# Side chains at the interface of a minibinder and a pyrophosphokinase

Target, 2-amino-4-hydroxy-6-hydroxymethyldihydropteridine pyrophosphokinase from Porphyromonas: MPTAYIALGSNLDEPRHQLLEAIRRMRLRGLQIHSIAPFVETRPVGFASEHLFLNSVVAVHTTATPAELLAQLQEIEREMGRLHKSHDGIYSDRVIDLDILLYDQRVVTTPELTIPHPRMCERAFVLQPLSYIAPELTIPTTGATVAQLLAALPS

Starting binder, 63 residues: MRARSRRYRVMVFRFESGGTIIALFFVLPRDSSPAELERLRRVAREIAAYFRRQDARDAARRR

The predicted pose of the binder on its target:
């Protein structure tokens, strides 16, 4: 059964509740939760809100294809009342943001889905929680482990 | 994974929710501080408590 890694982010009141509710909804859709990373707080640079982002990563087992998984995650975002994105998609408050990071060791490149996620290797808020559950996981195309990539990030 | 156990320790927390087992495990450097270990224990308890509360709410709604 394939293993997928999914990044979660929220910056609204009680973001721990939002992250855990998204995970609960994943389980209801038949995703088998394998592990849940500890939450990491970040302060968004250039964002007017004082709301801190809370981030995590989950590992799930699934029989869904990458495209089917994407559709399921998008439906969860919609069900939880996703707020409207800003012009560039990053400057508004969000109830929940769900991204596929990895799907086994596959490389997927379609107009709607890029796996490994194109920015995951540059993001401490992805690599830090992922290192709590899979520090020795090799990221496809990089030849490096999660721990190695995290250590290489600028402080 | 076992070849790396010398550098890491694994904390495992298991709880039942919705008829299945959820495992929370954290892979940490062996020299992680006691304060960090206790923080992660609190995180695990918080997660488990959330799922138990939602299970209870779901059970009450089956009436």
């Amino acid at each position: 059964m394939p293993t997928a890694y999914i990044a979660l982010g929220s910056n609204l009141d009680e973001p721990r509740h939002q992250l855990l509710e998204a995970i609960r909804r994943m389980r209801l859709r038949g995703l088998q939760i394998h592990s849940i990373a500890p939450f990491v707080e970040t302060r968004p640079v250039g964002f007017a809100s004082e709301h801190l982002f809370l981030n995590s990563v989950v590992a799930v087992h699934t029989t869904a294809t990458p495209a089917e998984l994407l559709a399921q995650l998008q439906e969860i975002e919609r069900e939880m009342g996703r707020l409207h994105k800003s012009h560039d998609g990053i400057y508004s408050d969000r109830v929940i943001d769900l991204d596929i990071l990895l799907y086994d060791q596959r490389v997927v490149t379609t107009p709607e889905l890029t796996i490994p996620h194109p920015r995951m290797c540059e993001r401490a808020f992805v690599l830090q929680p992922l290192s709590y559950i899979a520090p020795e996981l090799t990221i496809p195309t990089t030849g490096a482990t999660v721990a190695q990539l995290l250590a290489a990030l600028p402080s | 994974m076992r070849a790396r156990s010398r550098r890491y320790r694994v904390m495992v927390f298991r709880f039942e929710s919705g008829g299945t087992i959820i495992a929370l495990f954290f892979v940490l450097p062996r020299d992680s501080s006691p304060a960090e270990l206790e923080r992660l224990r609190r995180v695990a308890r918080e997660i488990a408590a959330y799922f138990r509360r939602q299970d209870a709410r779901d059970a009450a709604r089956r009436r």

The site spans a target helix bearing His17, Leu20, Glu21, Arg24 and Arg27, a strand from Ile33 to Ile36, a loop with Pro38 and Phe39, and a patch around Tyr132. All structures and binding outcomes here are computed, not measured. Each mutant is built on and compared with the template, the best design so far.

## The binder's second strand and second helix

Binder Ile22 rests against target Arg27, while binder Phe25 grazes target His34, Ser35, Tyr132 and Ile133. What do Ile22Gln and Phe25Thr together mean for target engagement?

Prediction: Probably weaker engagement. The mutant has no reliable pose. Both changes give up hydrophobic surface, but their effects cannot be separated.

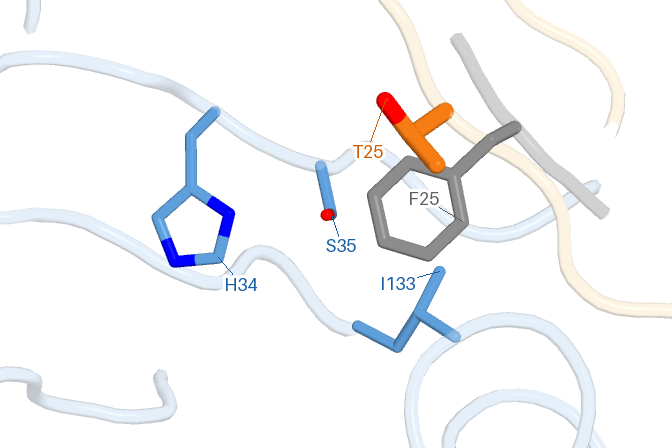
Phe25Thr near target His34, Ser35 and Ile133, with the old side chain gray, the new one orange and target residues blue. Here and below, any dashes link polar atoms that lie close in one sampled model; a bond that most other predictions lack is treated as absent in the text.

Binder Arg39 hydrogen-bonds to target Tyr132. Would Arg39Val bind any differently from the template?

Prediction: Yes, more weakly. Valine makes no lasting target contact, presumably because it is short and has no side-chain hydrogen-bond donor.

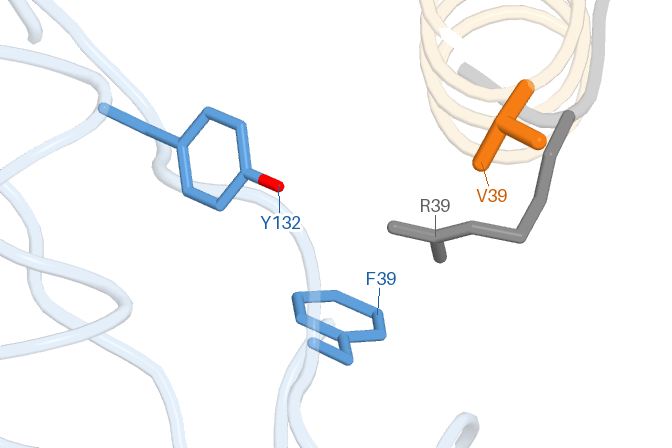
Arg39Val with target Phe39 and Tyr132.

With Ile22Gly alone, removing the side chain that lies against target Arg27, would the binder hold on more firmly?

Prediction: No, less firmly. No convincing pose emerges. Glycine offers nothing to pack against arginine's hydrocarbon stem and may also loosen the strand.

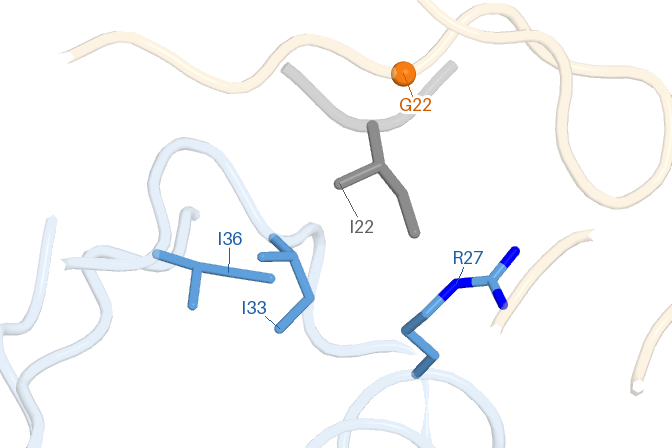
Ile22Gly with target Arg27, Ile33 and Ile36.

## Along the target helix

Binder Phe51 packs against target Ile23 and Arg27. Does binding drop with Phe51Trp?

Prediction: Yes, it drops sharply. The model cannot place this mutant with confidence. Tryptophan is still aromatic, but its double ring may be too large for the space.

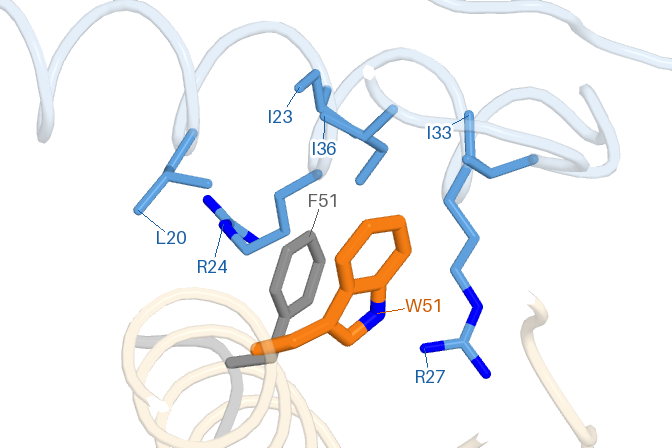
Phe51Trp among target Leu20, Ile23, Arg24, Arg27, Ile33 and Ile36.

Binder Ile47, a helical turn from Phe51, touches target Leu20, Ile36 and Phe39. How do Ile47Thr and Phe51Lys affect engagement?

Prediction: Probably weaker engagement. The pose becomes uncertain. The pair brings polar groups to a greasy patch and a positive charge near target arginines, and either could be costly.

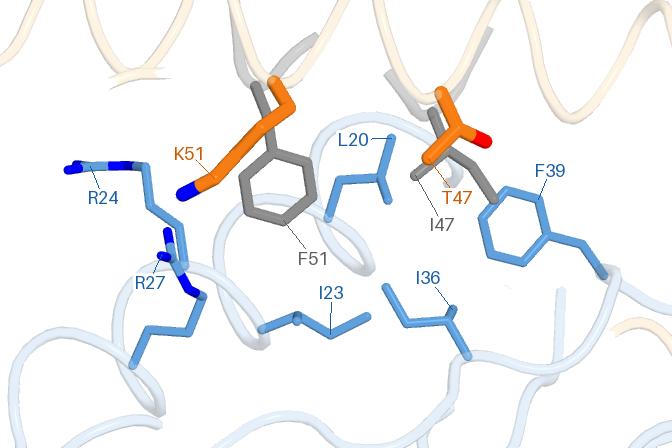
Ile47Thr and Phe51Lys laid onto the template's pose, with target Leu20, Ile23, Arg24, Arg27, Ile36 and Phe39.

Binder Leu28 leans on target Tyr132. Binder Tyr50 covers target His17, Leu20 and Glu21, and hydrogen-bonds to that glutamate. Would Leu28Asp with Tyr50Ser bind any differently?

Prediction: Yes, far more weakly. No dependable pose is found. Small polar side chains probably cannot replace the packing at these two separate spots.

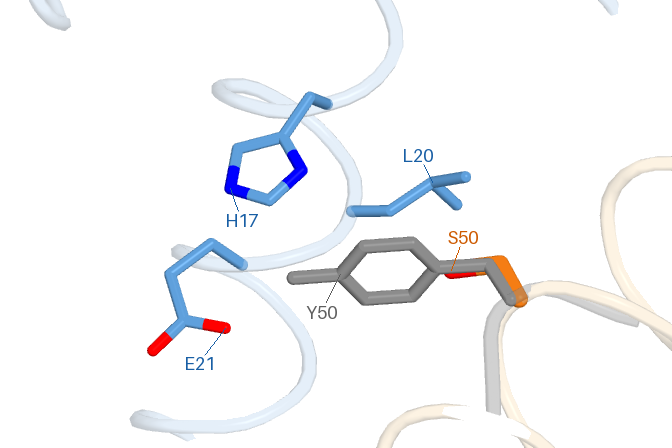
Tyr50Ser laid onto the template's pose, with target His17, Leu20 and Glu21.

Binder Ile22 and Phe51 both touch target Arg27. Would Ile22Trp with Phe51Leu give a firmer hold?

Prediction: No, a much looser one. The placement is unreliable. Both residues remain hydrophobic, which suggests that shape matters too, though neither change is tested alone.

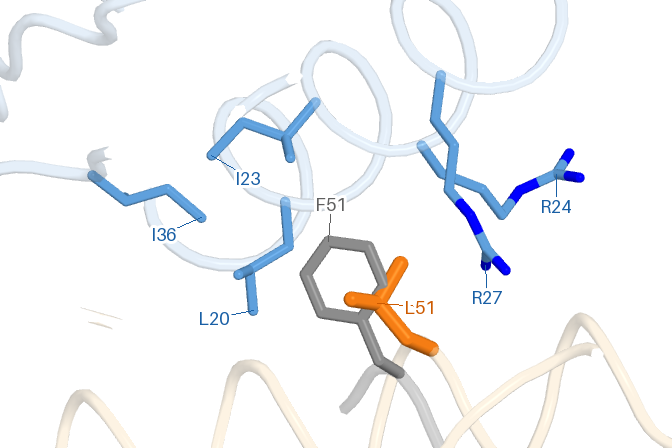
Phe51Leu with target Leu20, Ile23, Arg24, Arg27 and Ile36.

Binder Ser17 hydrogen-bonds to target Arg27 through backbone and side chain, while binder Tyr50 lies on the target helix. Does binding drop with Ser17Trp and Tyr50Arg?

Prediction: Yes, steeply. The mutant finds no clear pose. Tryptophan lacks serine's hydroxyl, and arginine, although it could pair with target Glu21, may cover the helix less well than a ring.

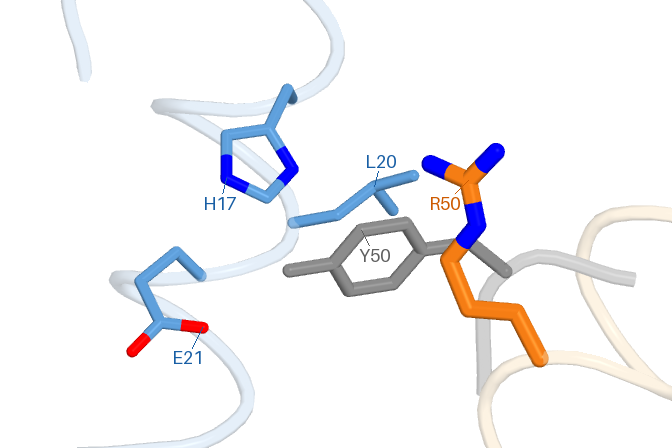
Tyr50Arg with target His17, Leu20 and Glu21.

Binder Asp58 forms a salt bridge with target Arg24. What happens to engagement when Asp58His joins Ile22Gly, which strips away packing on target Arg27?

Prediction: Probably much weaker engagement. Again the pose is uncertain. The loss exceeds that of Ile22Gly alone, hinting that the aspartate's charge helps, although two poorly placed mutants make a shaky comparison.

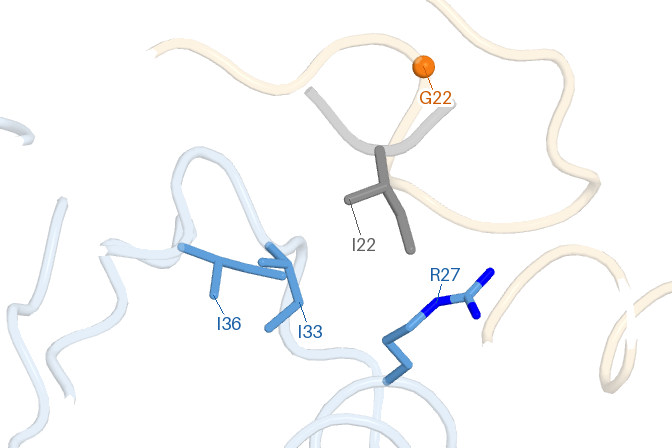
Ile22Gly with target Arg27, Ile33 and Ile36.

## Around target Arg27 and Glu21

Binder Met1 has no stable target contact, and binder Thr20 hydrogen-bonds to target Arg27. Would Met1Gln with Thr20Glu bind any differently?

Prediction: Yes, more strongly, and this mutant becomes the template. Binder Glu20 forms a salt bridge with target Arg27, while Gln1 makes no steady contact. The charge pair is the likelier cause, though it is not isolated.

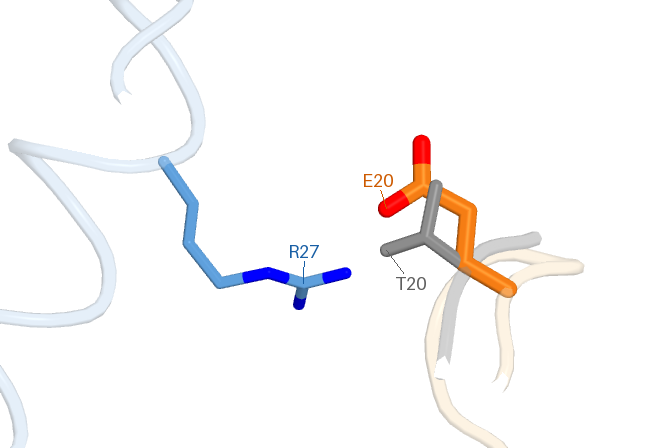
Thr20Glu beside target Arg27.

Binder Ser17 makes two kinds of hydrogen bond to that same arginine. Would Ser17Asn tighten the hold?

Prediction: No, it loosens it. Asparagine packs on target Arg27 and hydrogen-bonds to it, but the backbone bond disappears. Serine's small size may be what lets both bonds form.

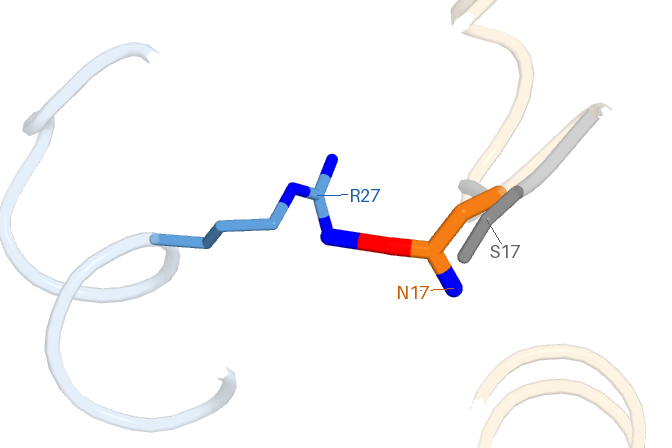
Ser17Asn beside target Arg27.

Binder Tyr50 packs on target His17, Leu20 and Glu21, with a hydrogen bond to Glu21. Does binding drop with Tyr50Phe?

Prediction: No, it climbs, and the change is carried forward. The hydrogen bond goes, but the ring keeps its packing partners and adds target Arg24. Binder Val43 gains contact with target Phe39, while binder Asp58 loses its salt bridge. The ring seems to matter more than the hydroxyl, consistent with the weaker serine and arginine mutants.

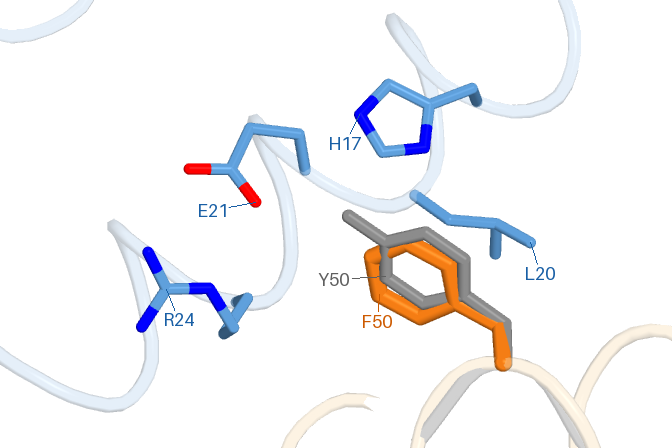
Tyr50Phe with target His17, Leu20, Glu21 and Arg24.

## The second strand and its neighbors

Binder Phe25 only brushes the target around His34 and Ser35, and binder Phe26 packs on target Pro38. How does engagement respond to Phe25Asn with Phe26Val?

Prediction: Probably much weaker engagement. No trustworthy pose remains. Losing the ring against the proline is a plausible cause, but removing two adjacent aromatics could also disturb the binder's fold.

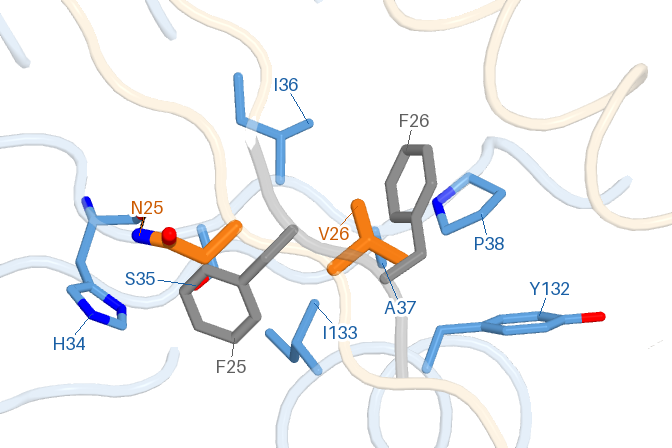
Phe25Asn and Phe26Val with target His34, Ser35, Ile36, Ala37, Pro38, Tyr132 and Ile133.

Binder Glu20 pairs with target Arg27, which binder Ile22 now touches only lightly. Would Glu20Met with Ile22Val bind any differently?

Prediction: Yes, far more weakly. Neither new residue keeps a steady target contact, and binder Val43 leaves target Phe39. Uncharged methionine cannot form the salt bridge, which fits the earlier gain with glutamate, although the shorter valine may contribute.

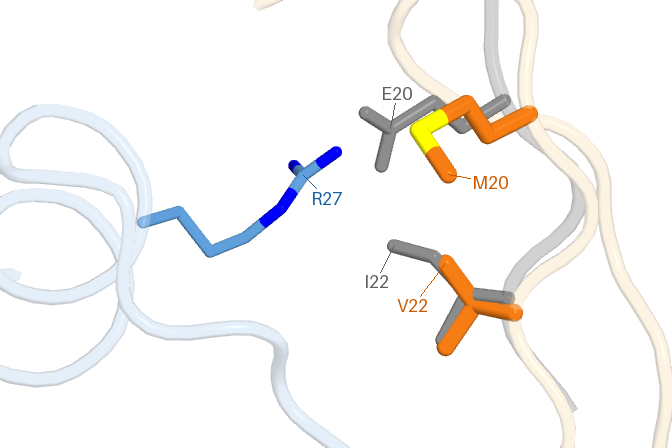
Glu20Met and Ile22Val near target Arg27.

Binder Gly18 sits in a loop without steady target contact, and binder Phe25 skims target His34, Ser35, Tyr132 and Ile133. Would Gly18Ala with Phe25His hold more firmly?

Prediction: Yes, more firmly, and both changes enter the template. Binder Ala18 just reaches target Arg27. Binder His25 packs on target His34, hydrogen-bonds to its backbone, and makes a backbone hydrogen bond to target Ser35. Binder Ile22 and Leu24 gain packing on target Ile33 and Ser35 respectively, while the hydrogen bond from binder Tyr8 to target Glu136 and binder Val43's contact with target Phe39 are lost.

A ring that can also hydrogen-bond plausibly suits the target strand's edge. Threonine and asparagine, present in weaker mutants, are polar but ringless. None of these three changes is tested alone.

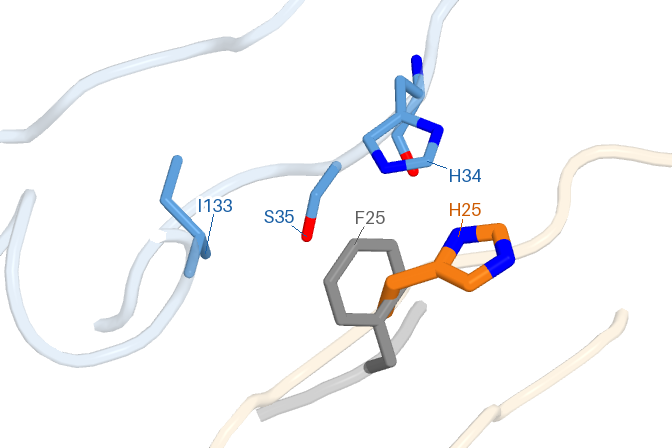
Phe25His with target His34, Ser35 and Ile133.

Binder Ala18 grazes target Arg27, and binder Leu40 packs on target Pro38 and Tyr132. Does binding drop with Ala18Ile and Leu40Pro?

Prediction: Yes, it drops greatly. Binder Ile18 still only grazes the arginine, Pro40 has no steady target contact, and the pose shifts. Binder Tyr8 leaves target Pro135 and Glu136, and binder Ile22 trades target Arg27 for Ile36. Binder Val10 and Glu20 now meet target Tyr132 and Gln32 respectively. Proline, which lacks the backbone NH a helix needs, is the likelier culprit.

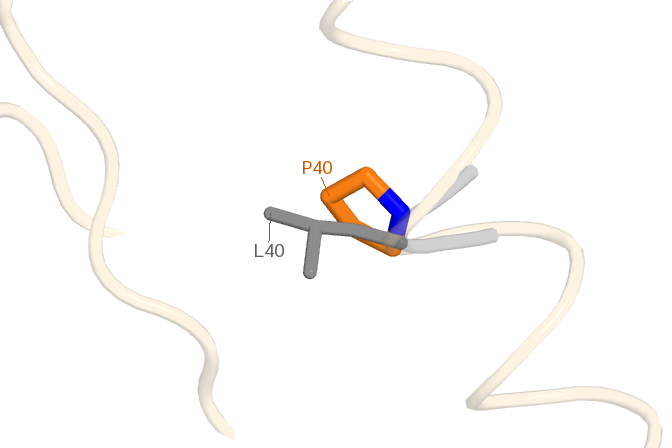
Leu40Pro, with the old binder laid onto the new pose and no target residue close enough to draw.

## What the predictions favor

The best design carries Met1Gln, Gly18Ala, Thr20Glu, Phe25His and Tyr50Phe. It has a confidently modelled interface, with binder Asp58 again paired to target Arg24, and is predicted to bind far better than the start.

Final sequence: QRARSRRYRVMVFRFESAGEIIALHFVLPRDSSPAELERLRRVAREIAAFFRRQDARDAARRR

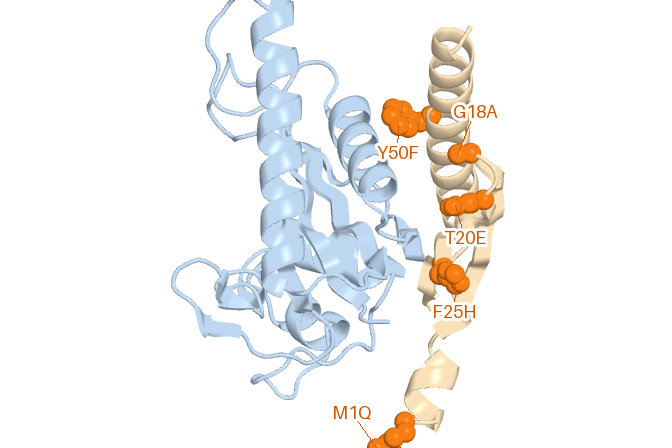
The final complex, with the target pale blue, the binder pale orange and side chains that differ from the start as orange spheres.

Around target Arg27, the predictions favor a binder with glutamate at 20 for charge, serine at 17 for hydrogen bonds and isoleucine at 22 for packing. Along the target helix, they favor phenylalanine at binder positions 50 and 51, with hydrophobic Ile47 beside them and, less certainly, acidic Asp58.

The target strand appears to suit a polar ring, binder His25. Target Pro38 and Tyr132 are met by the binder's hydrophobic Phe26, Leu28 and Leu40, with hydrogen bonds to the tyrosine from binder Arg39 and from the untested Glu36 and Val27 backbone.

The predictions disfavor glycine at binder position 22, tryptophan at 51, asparagine at 17 and valine at 39. On the looser evidence of paired changes, they also argue against removing the charge at 20, putting small polar residues on the hydrophobic contacts, and placing proline within the binding helix.